The target is a DUF6973 domain-containing protein from Streptomyces.

Target sequence: MLMIWEFKRIGGTRALEPTAGQALAYPVLLDPSYLTNYMTKSEAAYCAWNPIDCTYAWDSSKKALAQARSWYVDSTLYKGIGDAFRHCYWNGRMEIRLSTDDAYQFATRHESDSRGVDKEMDMRNNSIGRGIGRSKTGQSSATTKVRDACRSAQRQGKLWITRNGSLVRSSS

Starting nanobody, numbered sequentially along the chain: QVQLVESGGGLVQPGGRLRLSCAASGFTLNVFVHQWYRQSPGTERELVAAIIVSLEVTDYGDSVKGRFTISRDNAKTTVYLEMNSLKPEDTATYYCSAFENLQLYWGRGTQVTVSS

In silico complex, binder last:
């Protein structure tokens, strides 16, 4: 990633412009068809309007999944504690880098095809993750602090999982 | 070399129709999103329509929803903005954009004037 970017809002859309300063790395952005294979319709409409924020949200999703796979066994990545951690970390990362409204919109629209207890689980963990992100915004190493806080929240039973069709705390 | 060229602007009476075209060339990867913006003198550029190319999922600004339609040709080299029920407040320079490979590209714009 060799381009230097600065975010600029244009009619509700942030746009990358070449600027002096830091290069930003967005490795998932070389194949936009990959991004669209995993979107809900509602999420895709928001991405059409907010393409730069969308690429941040997707990069955050990939990094949250990678971290969850590193720390949690595969069986917990579906409705279990790994899944709860992943949603927390994803939303905390988005909160640090995007506005609260954008982080909320991406997460909520991503869950728009889910129903029942699974949707409620994800919506709760997403909200908790954004709260953690807000508490770390502007701090040095904010992303690492969000990651560690989400793992701690999972271990302390502050996140939610699905068990036998019911929502229970992540320590159950 | 990446190019976006708008055409189809002009003078039209209120209630009229116009179809803007944006010819896109020189992109080396698939374009993720095309957008149409407009700008009147003394205002900031306003996003009015957008399309995710691979899904053909669209969205519109509230002021144009139901009146404007963004689309693209089968060869995916031209993007259109169909503008119906035009109002004097739609008077602006209209710009096509493309988002590809972390870069937002702009055309030169085409003037639309809605006036009696």
């Amino acid at each position: 990633m060799l381009m230097i970017w600065e975010f600029k809002r244009i009619g509700g859309t942030r746009a990358l412009e070449p600027t002096a300063g830091q290069a930003l790395a967005y490795p998932v952005l070389l194949d936009p068809s990959y991004l669209t294979n995993y979107m809900t319709k509602s999420e895709a409409a928001y991405c059409a309007w907010n393409p730069i924020d969308c690429t941040y949200a997707w990069d955050s999703s990939k990094k949250a999944l990678a971290q969850a796979r590193s720390w949690y066994v595969d069986s917990t990545l579906y409705k279990g504690i790994g899944d709860a951690f992943r949603h927390c970390y994803w939303n905390g990362r988005m909160e640090i880098r995007l506005s609260t409204d954008d982080a909320y919109q991406f997460a909520t629209r991503h869950e728009s095809d889910s129903r029942g207890v699974d949707k409620e689980m994800d919506m709760r963990n997403n909200s908790i993750g954004r709260g953690i992100g807000r508490s770390k915004t502007g701090q040095s190493s904010a992303t690492t602090k969000v990651r560690d806080a989400c793992r701690s929240a999972q271990r302390q039973g502050k996140l939610w999982i699905t068990r036998n069709g019911s929502l229970v705390r992540s320590s159950s | 070399q990446v190019q976006l060229v708008e055409s189809g602007g002009g003078l039209v009476q209120p209630g009229g129709r116009l179809r803007l075209s944006c010819a896109a060339s020189g992109f080396t990867l698939n374009v993720f999103v095309h957008q149409w913006y407009r700008q009147s003198p003394g205002t900031e550029r306003e996003l009015v329509a957008a399309i995710i190319v691979s899904l053909e999922v669209t969205d519109y600004g509230d002021s144009v929803k139901g009146r404007f339609t963004i689309s693209r040709d089968n060869a995916k080299t031209t993007v259109y903005l169909e503008m119906n029920s035009l109002k004097p407040e739609d008077t602006a320079t209209y710009y096509c954009s493309a988002f590809e490979n972390l870069q937002l590209y702009w055309g030169r714009g085409t003037q639309v004037t809605v006036s009696s």

None of these binders has been made or assayed, so every structure and binding effect described here is a prediction.

The first variant carries leucine in place of the nanobody's Val33, in CDR1, and aspartate in place of Phe99, in CDR3. It is predicted to bind far more weakly than the starting design, which remains the template for further mutation. In the template, Val33 rests on the target's Ala48 and Pro51, and Phe99 covers its Pro51, Ile52 and Thr55. The variant cannot be placed reliably, so its contacts are unknown. Leucine may crowd this patch, or aspartate may put a charge where the ring met largely nonpolar surface.

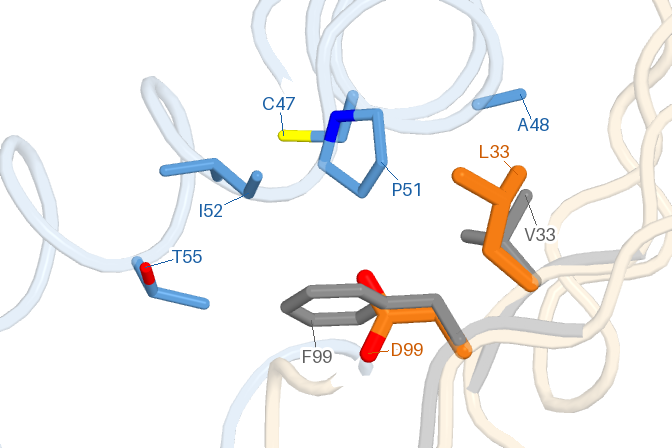
Aspartate 99 and leucine 33, laid onto the template's pose near the target's Ala48, Pro51 and Ile52, with old side chains gray, new ones orange and target residues blue. Here and below, any dashes link polar atoms that lie close in one sampled model; the description keeps to bonds found in a majority of the models.

Pairing aspartate in place of Phe99 with histidine in place of Leu102 also gives much weaker predicted binding. The template's Leu102 lies against the target's Trp5 and Tyr26, so two hydrophobic CDR3 contact residues become polar together. Again no dependable pose emerges. The recurring aspartate is a suspect, although it never appears alone.

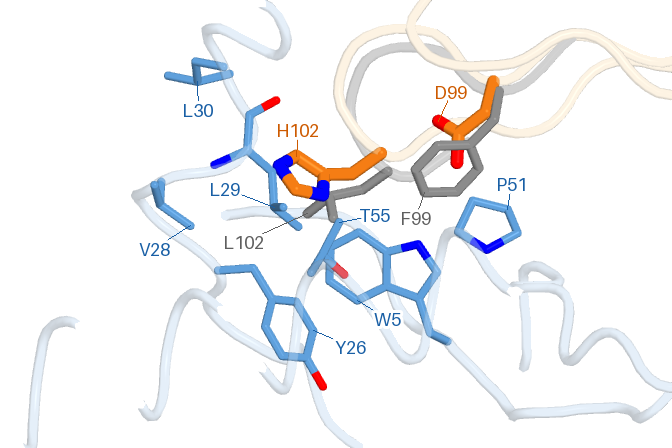
Histidine 102 and aspartate 99, laid onto the template's pose beside the target's Trp5, Tyr26 and Pro51.

With valine in place of Ile52, in CDR2, and aspartate in place of Gln103, in CDR3, predicted binding is essentially unchanged. The shorter valine keeps the target's Cys47 and Ala48 but no longer reaches Ala44. Gln103 lay against the target's Met3, whereas the aspartate only grazes Arg14 and Ala15. Both lost contacts appear dispensable, and the template is retained.

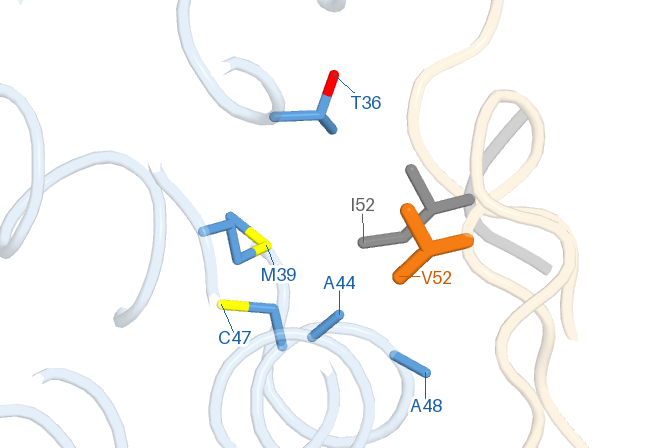
Valine in place of Ile52, near the target's Ala44, Cys47 and Ala48.

A CDR2 variant with phenylalanine in place of Leu55 and threonine in place of Asp59 is predicted to bind about as tightly as the template. The ring preserves leucine's contact with the target's Thr36 and adds Met39 and Ala44, while threonine leans on the target's Trp49 as aspartate did. The extra contacts bring no evident net gain, and neither mutation is kept.

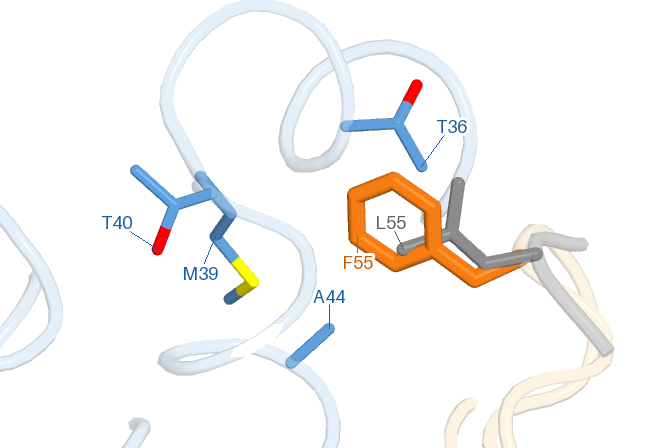
Phenylalanine in place of Leu55, beside the target's Thr36, Met39 and Ala44.

Leucine in place of Phe99, together with histidine in place of Leu102, yields a nanobody predicted to bind far more weakly. No reliable pose shows what becomes of the contacts with the target's Pro51, Ile52 and Tyr26. Since leucine is uncharged, a charge at 99 cannot account for every setback in this loop. The broad ring may be needed there, or histidine may be unsuited to position 102.

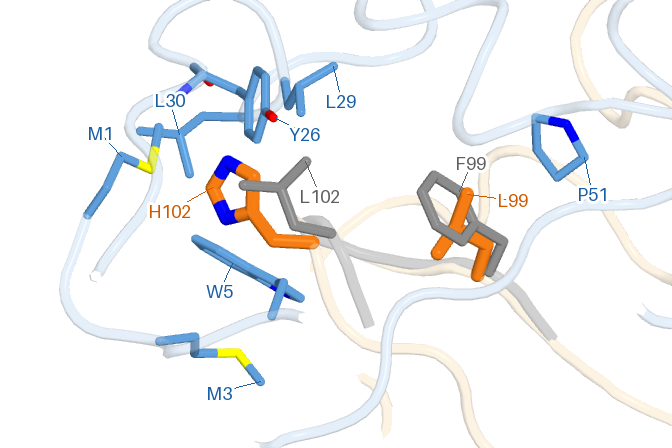
Histidine 102 and leucine 99, laid onto the template's pose near the target's Trp5, Tyr26 and Pro51.

The next variant has lysine in place of Leu29, in CDR1, and alanine in place of Ser54, in CDR2, and is predicted to bind more tightly. Neither leucine nor lysine makes lasting contact with the target, and alanine, like serine, only brushes the target's Thr36. Nearby, the binder's Phe32 trades the target's Leu35 for Ser33. These contacts do not explain the gain, which may arise indirectly through loop shape. This variant becomes the template.

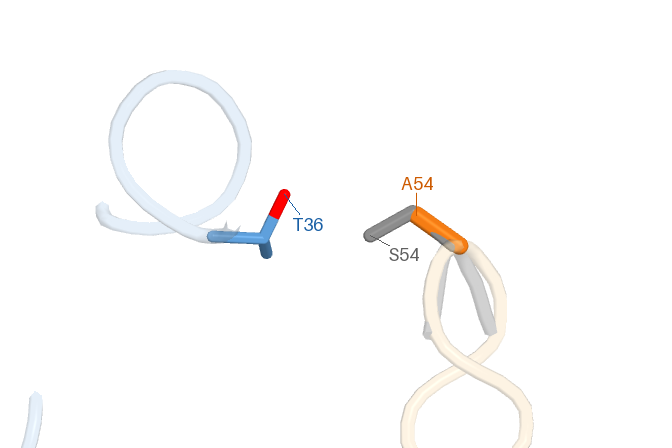
Alanine in place of Ser54, next to the target's Thr36.

Tyrosine in place of both Ala54 and Val57 weakens predicted binding sharply. Tyr54 reaches the target's Pro32 and Ser33, and Tyr57 adds Ala48 to valine's contacts with Ala44 and Ala45. The nanobody shifts, however: its Asn30 gains a backbone hydrogen bond to the target's Leu30, while its Gln35 stops packing against the target's Pro51 and its Ala50 leaves Trp49. The added bulk plausibly pries the binder from its central contacts.

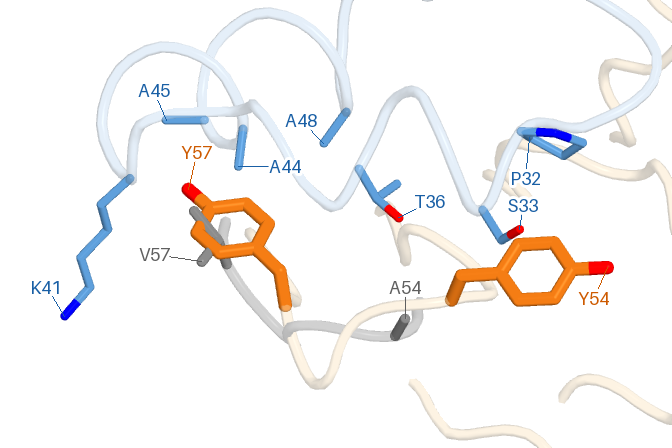
Tyrosines at 54 and 57, with the target's Pro32, Ser33, Ala44, Ala45 and Ala48.

A variant bearing serine in place of Ile52 and arginine in place of Leu104, in CDR3, is predicted to bind more weakly. Isoleucine covered the target's Ala44, Cys47 and Ala48, but serine scarcely meets the two alanines. Arginine gives up leucine's contact with the target's Ala15 and finds no stable partner. The pose moves, and the binder's Phe32 loses the target's Ser33, Met39 and Cys54. Reduced hydrophobic burial at either mutated site could be responsible.

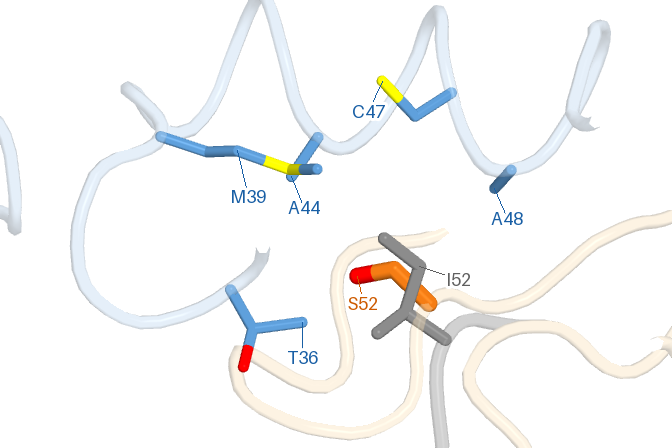
Serine in place of Ile52, facing the target's Ala44, Cys47 and Ala48.

Weaker binding is also predicted for tryptophan in place of Phe32, in CDR1, with tyrosine in place of Leu55. Phe32 spans the target's Pro32, Ser33, Thr36, Met39, Pro51 and Cys54. Tryptophan keeps only Pro51 and Cys54 of these and meets Leu30 and Thr55 instead, while Tyr55 holds the target's Thr36 and adds Leu35. The larger indole may fit less well than phenylalanine, though the tyrosine could share responsibility.

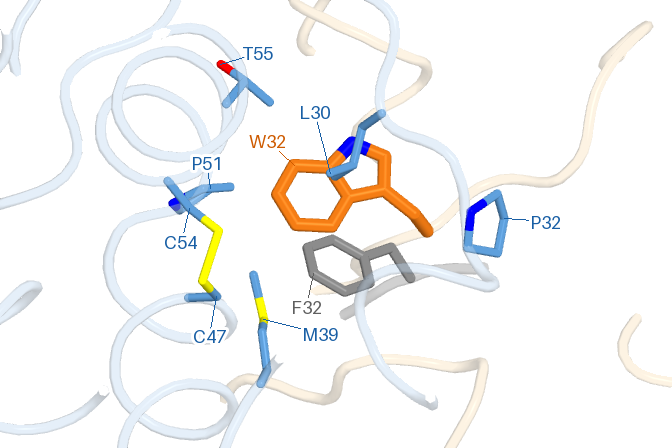
Tryptophan in place of Phe32, among the target's Leu30, Pro32, Met39, Pro51 and Cys54.

With histidine in place of Phe99 and isoleucine in place of Leu102, the nanobody is predicted to bind more weakly than the template. Histidine retains the target's Pro51 and Ile52, but its ring is smaller and more polar. Leu102, which in this template touches the target's Leu29 and Thr55, gives way to an isoleucine on Ile52. The binder shifts and its Phe32 loses the target's Pro32, Ser33 and Met39, suggesting that CDR3 packing influences how CDR1 sits.

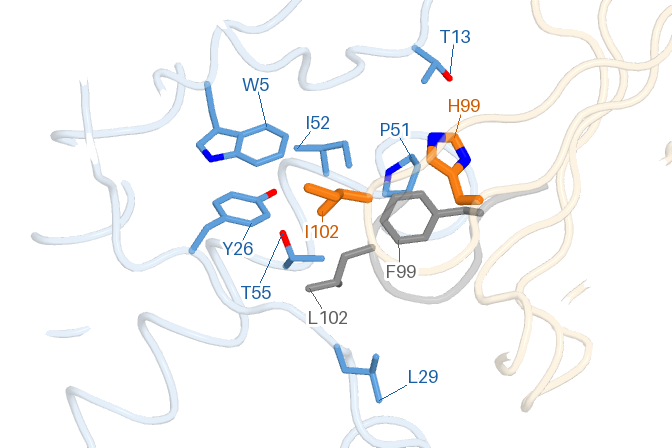
Isoleucine 102 and histidine 99, near the target's Leu29, Pro51, Ile52 and Thr55.

Tyrosine in place of Phe32 and arginine in place of Gln35, both in CDR1, lower predicted affinity greatly. Of phenylalanine's partners, tyrosine keeps only the target's Pro51, and it picks up Leu30 and Leu35. The template's Gln35 hydrogen-bonds to the backbone of the target's Ala48 and Trp49, whereas arginine keeps only the Trp49 bond. The pose shifts, parting framework Trp106 from the target's Ile10. Either the added hydroxyl or the long, charged arginine may be hard to accommodate.

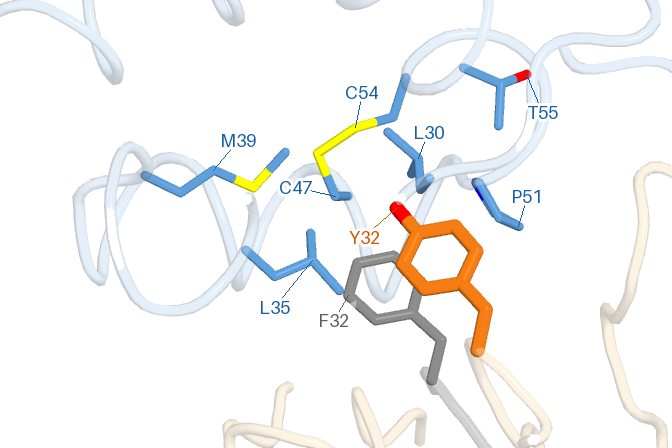
Tyrosine in place of Phe32, with the target's Leu30, Leu35, Met39 and Pro51.

The variant with lysine in place of Val33 and histidine in place of Ala54 is predicted to bind far more weakly. Its pose is too uncertain to yield contacts. Ala54 only skimmed the target's Thr36, but Val33 sat directly on Ala48 and Pro51, an unlikely place for a charge. Both lysine and the earlier leucine are larger than valine, so space may be limiting, although neither is tried alone.

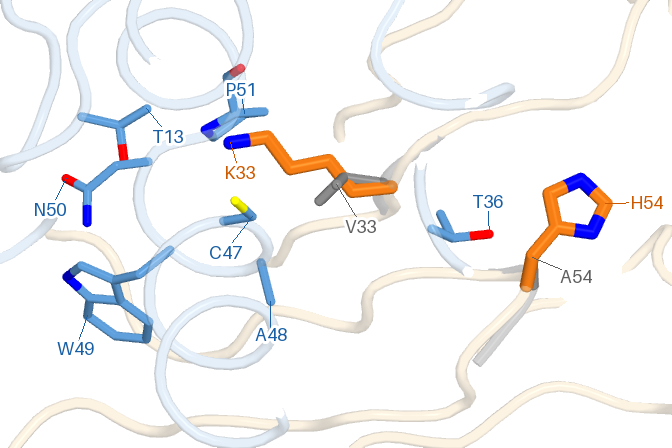
Lysine 33 and histidine 54, laid onto the template's pose near the target's Thr36, Ala48 and Pro51.

Asparagine in place of Gln35, combined with leucine in place of Val57, produces a steep fall in predicted affinity. No trustworthy pose is obtained. Asparagine is a methylene shorter and may not reach the target backbone at Ala48 and Trp49, while leucine may be too large where valine met the target's Ala44 and Ala45. Even conservative mutations can apparently upset this fit.

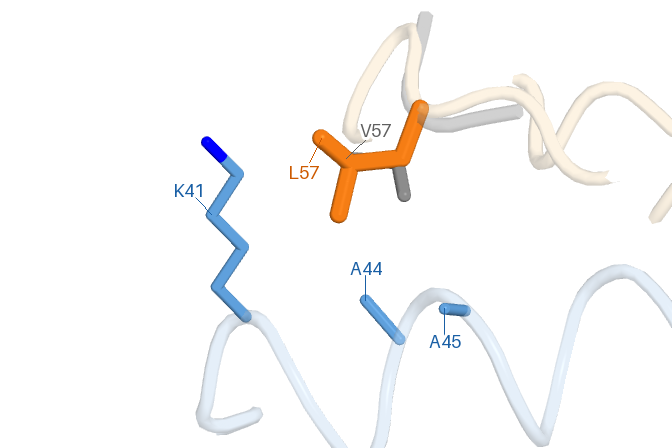
Leucine in place of Val57, laid onto the template's pose by the target's Lys41, Ala44 and Ala45.

With phenylalanine in place of both Ile52 and Leu104, the nanobody is predicted to bind more tightly. Phe52 keeps the target's Ala44, Cys47 and Ala48 and extends to Leu35 and Met39. Phe104 exchanges the target's Ala15 for Pro51 and Ile52, the patch that the binder's Phe99 also covers. The pose adjusts, and the binder's Phe32 releases the target's Pro32, Ser33 and Met39. Broader nonpolar burial by one or both rings probably outweighs that loss, and both enter the template.

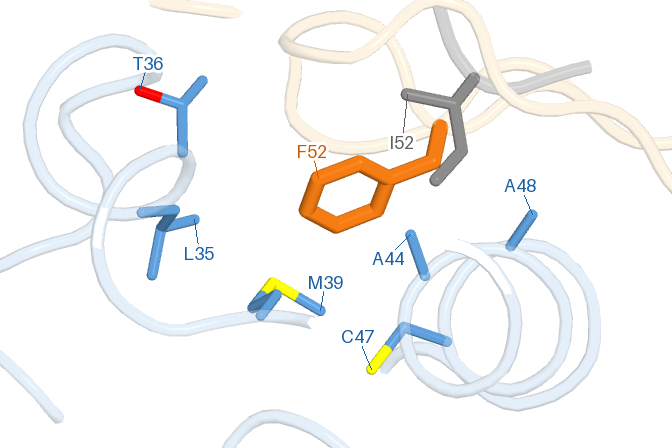
Phenylalanine in place of Ile52, among the target's Leu35, Met39, Ala44, Cys47 and Ala48.

Serine in place of Phe52 with glycine in place of Leu102 gives a variant predicted to bind more weakly. It adopts a different pose. Serine touches the target's Ala48 and hydrogen-bonds to its backbone but abandons the ring's other partners. Glycine loses leucine's contact with the target's Thr55 and bonds through its backbone to Lys62. These polar links seem a poor exchange for hydrophobic packing, consistent with the earlier variant carrying serine at 52.

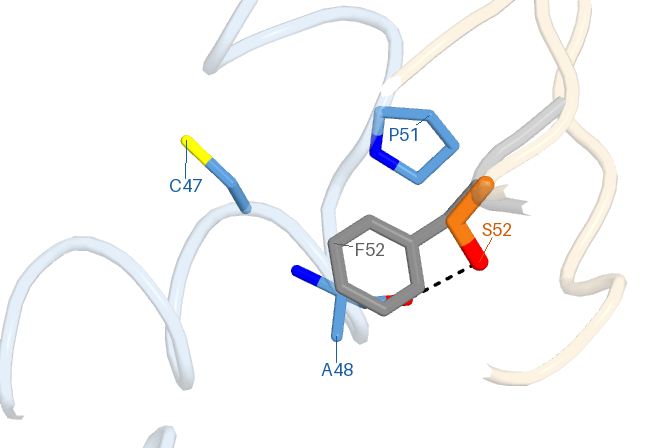
Serine in place of Phe52, with the old binder laid onto the new pose near the target's Cys47, Ala48 and Pro51.

Tighter binding is predicted with aspartate in place of Asn30, in CDR1, and valine in place of Glu100, in CDR3. Asn30 lay on the target's Pro32, whereas aspartate lies on Leu30. Glutamate had no persistent partner, and valine only grazes the target's Tyr26. As the pose shifts, the binder's Phe32 packs against Tyr26 and the backbone of its Asn101 hydrogen-bonds to that tyrosine. The binder's Ala54 also gains the target's Leu30, while its Leu55 leaves Thr36. The benefit may come more from this reseating than from either new side chain, and both mutations are kept.

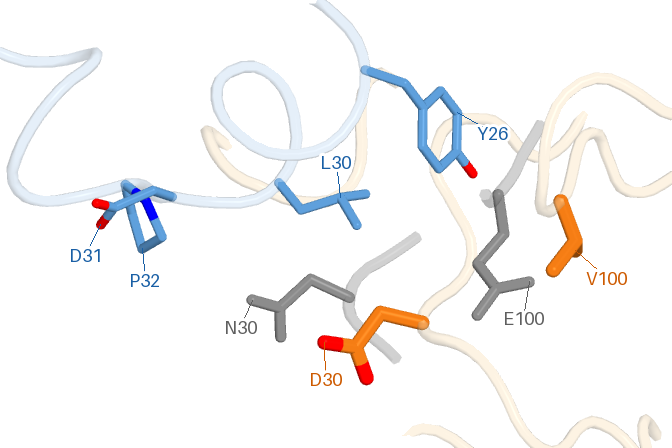
Aspartate 30 and valine 100, with the target's Tyr26, Leu30 and Pro32.

This variant is the best overall, with a confidently modelled interface, and is predicted to bind far more tightly than the starting nanobody. It carries Lys29, Asp30, Phe52, Ala54, Val100 and Phe104.

Final sequence: QVQLVESGGGLVQPGGRLRLSCAASGFTKDVFVHQWYRQSPGTERELVAAIFVALEVTDYGDSVKGRFTISRDNAKTTVYLEMNSLKPEDTATYYCSAFVNLQFYWGRGTQVTVSS

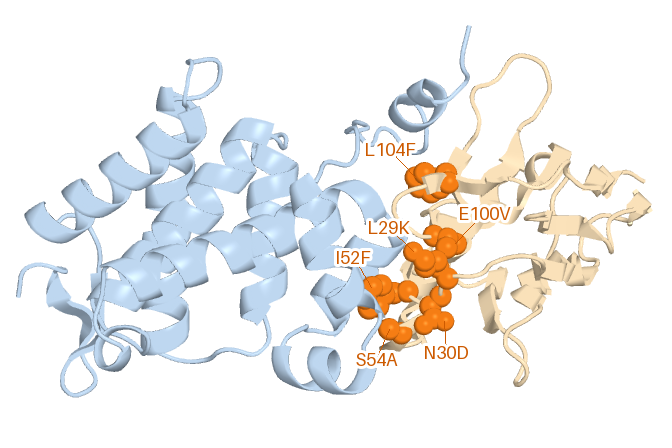
The whole final complex, with the target pale blue, the binder pale orange and the side chains that differ from the start as orange spheres.

The predictions favor a binder that covers the target's largely nonpolar helical surface from Ala44 to Thr55 and extends to Tyr26, Leu35 and Met39. Phenylalanine is favored at binder position 52, across the target's Leu35, Met39, Ala44, Cys47 and Ala48; at 32, against its Tyr26, Leu29, Pro51 and Cys54; and at 99 and 104, over its Pro51 and Ile52. Small side chains suit the binder's closely fitting positions, as with Val33, Ala50, Ala54 and Val57. The binder's Gln35 supplies a hydrogen bond to the backbone of the target's Ala48, and its Leu102 and the backbone of Asn101 engage Tyr26. Framework Tyr37, Leu47 and Trp106 complete the interface around the target's Ile10.

Because mutations come in pairs, each preference is an inference. Within that limit, the predictions argue against charge at binder positions 33, 35, 99 and 104, extra bulk at 32, 33, 54 and 57, a shorter side chain at 35, serine at 52, and giving up Phe99 or Leu102. They favor added hydrophobic surface where it preserves the central contacts around the target's Ala48 and Pro51.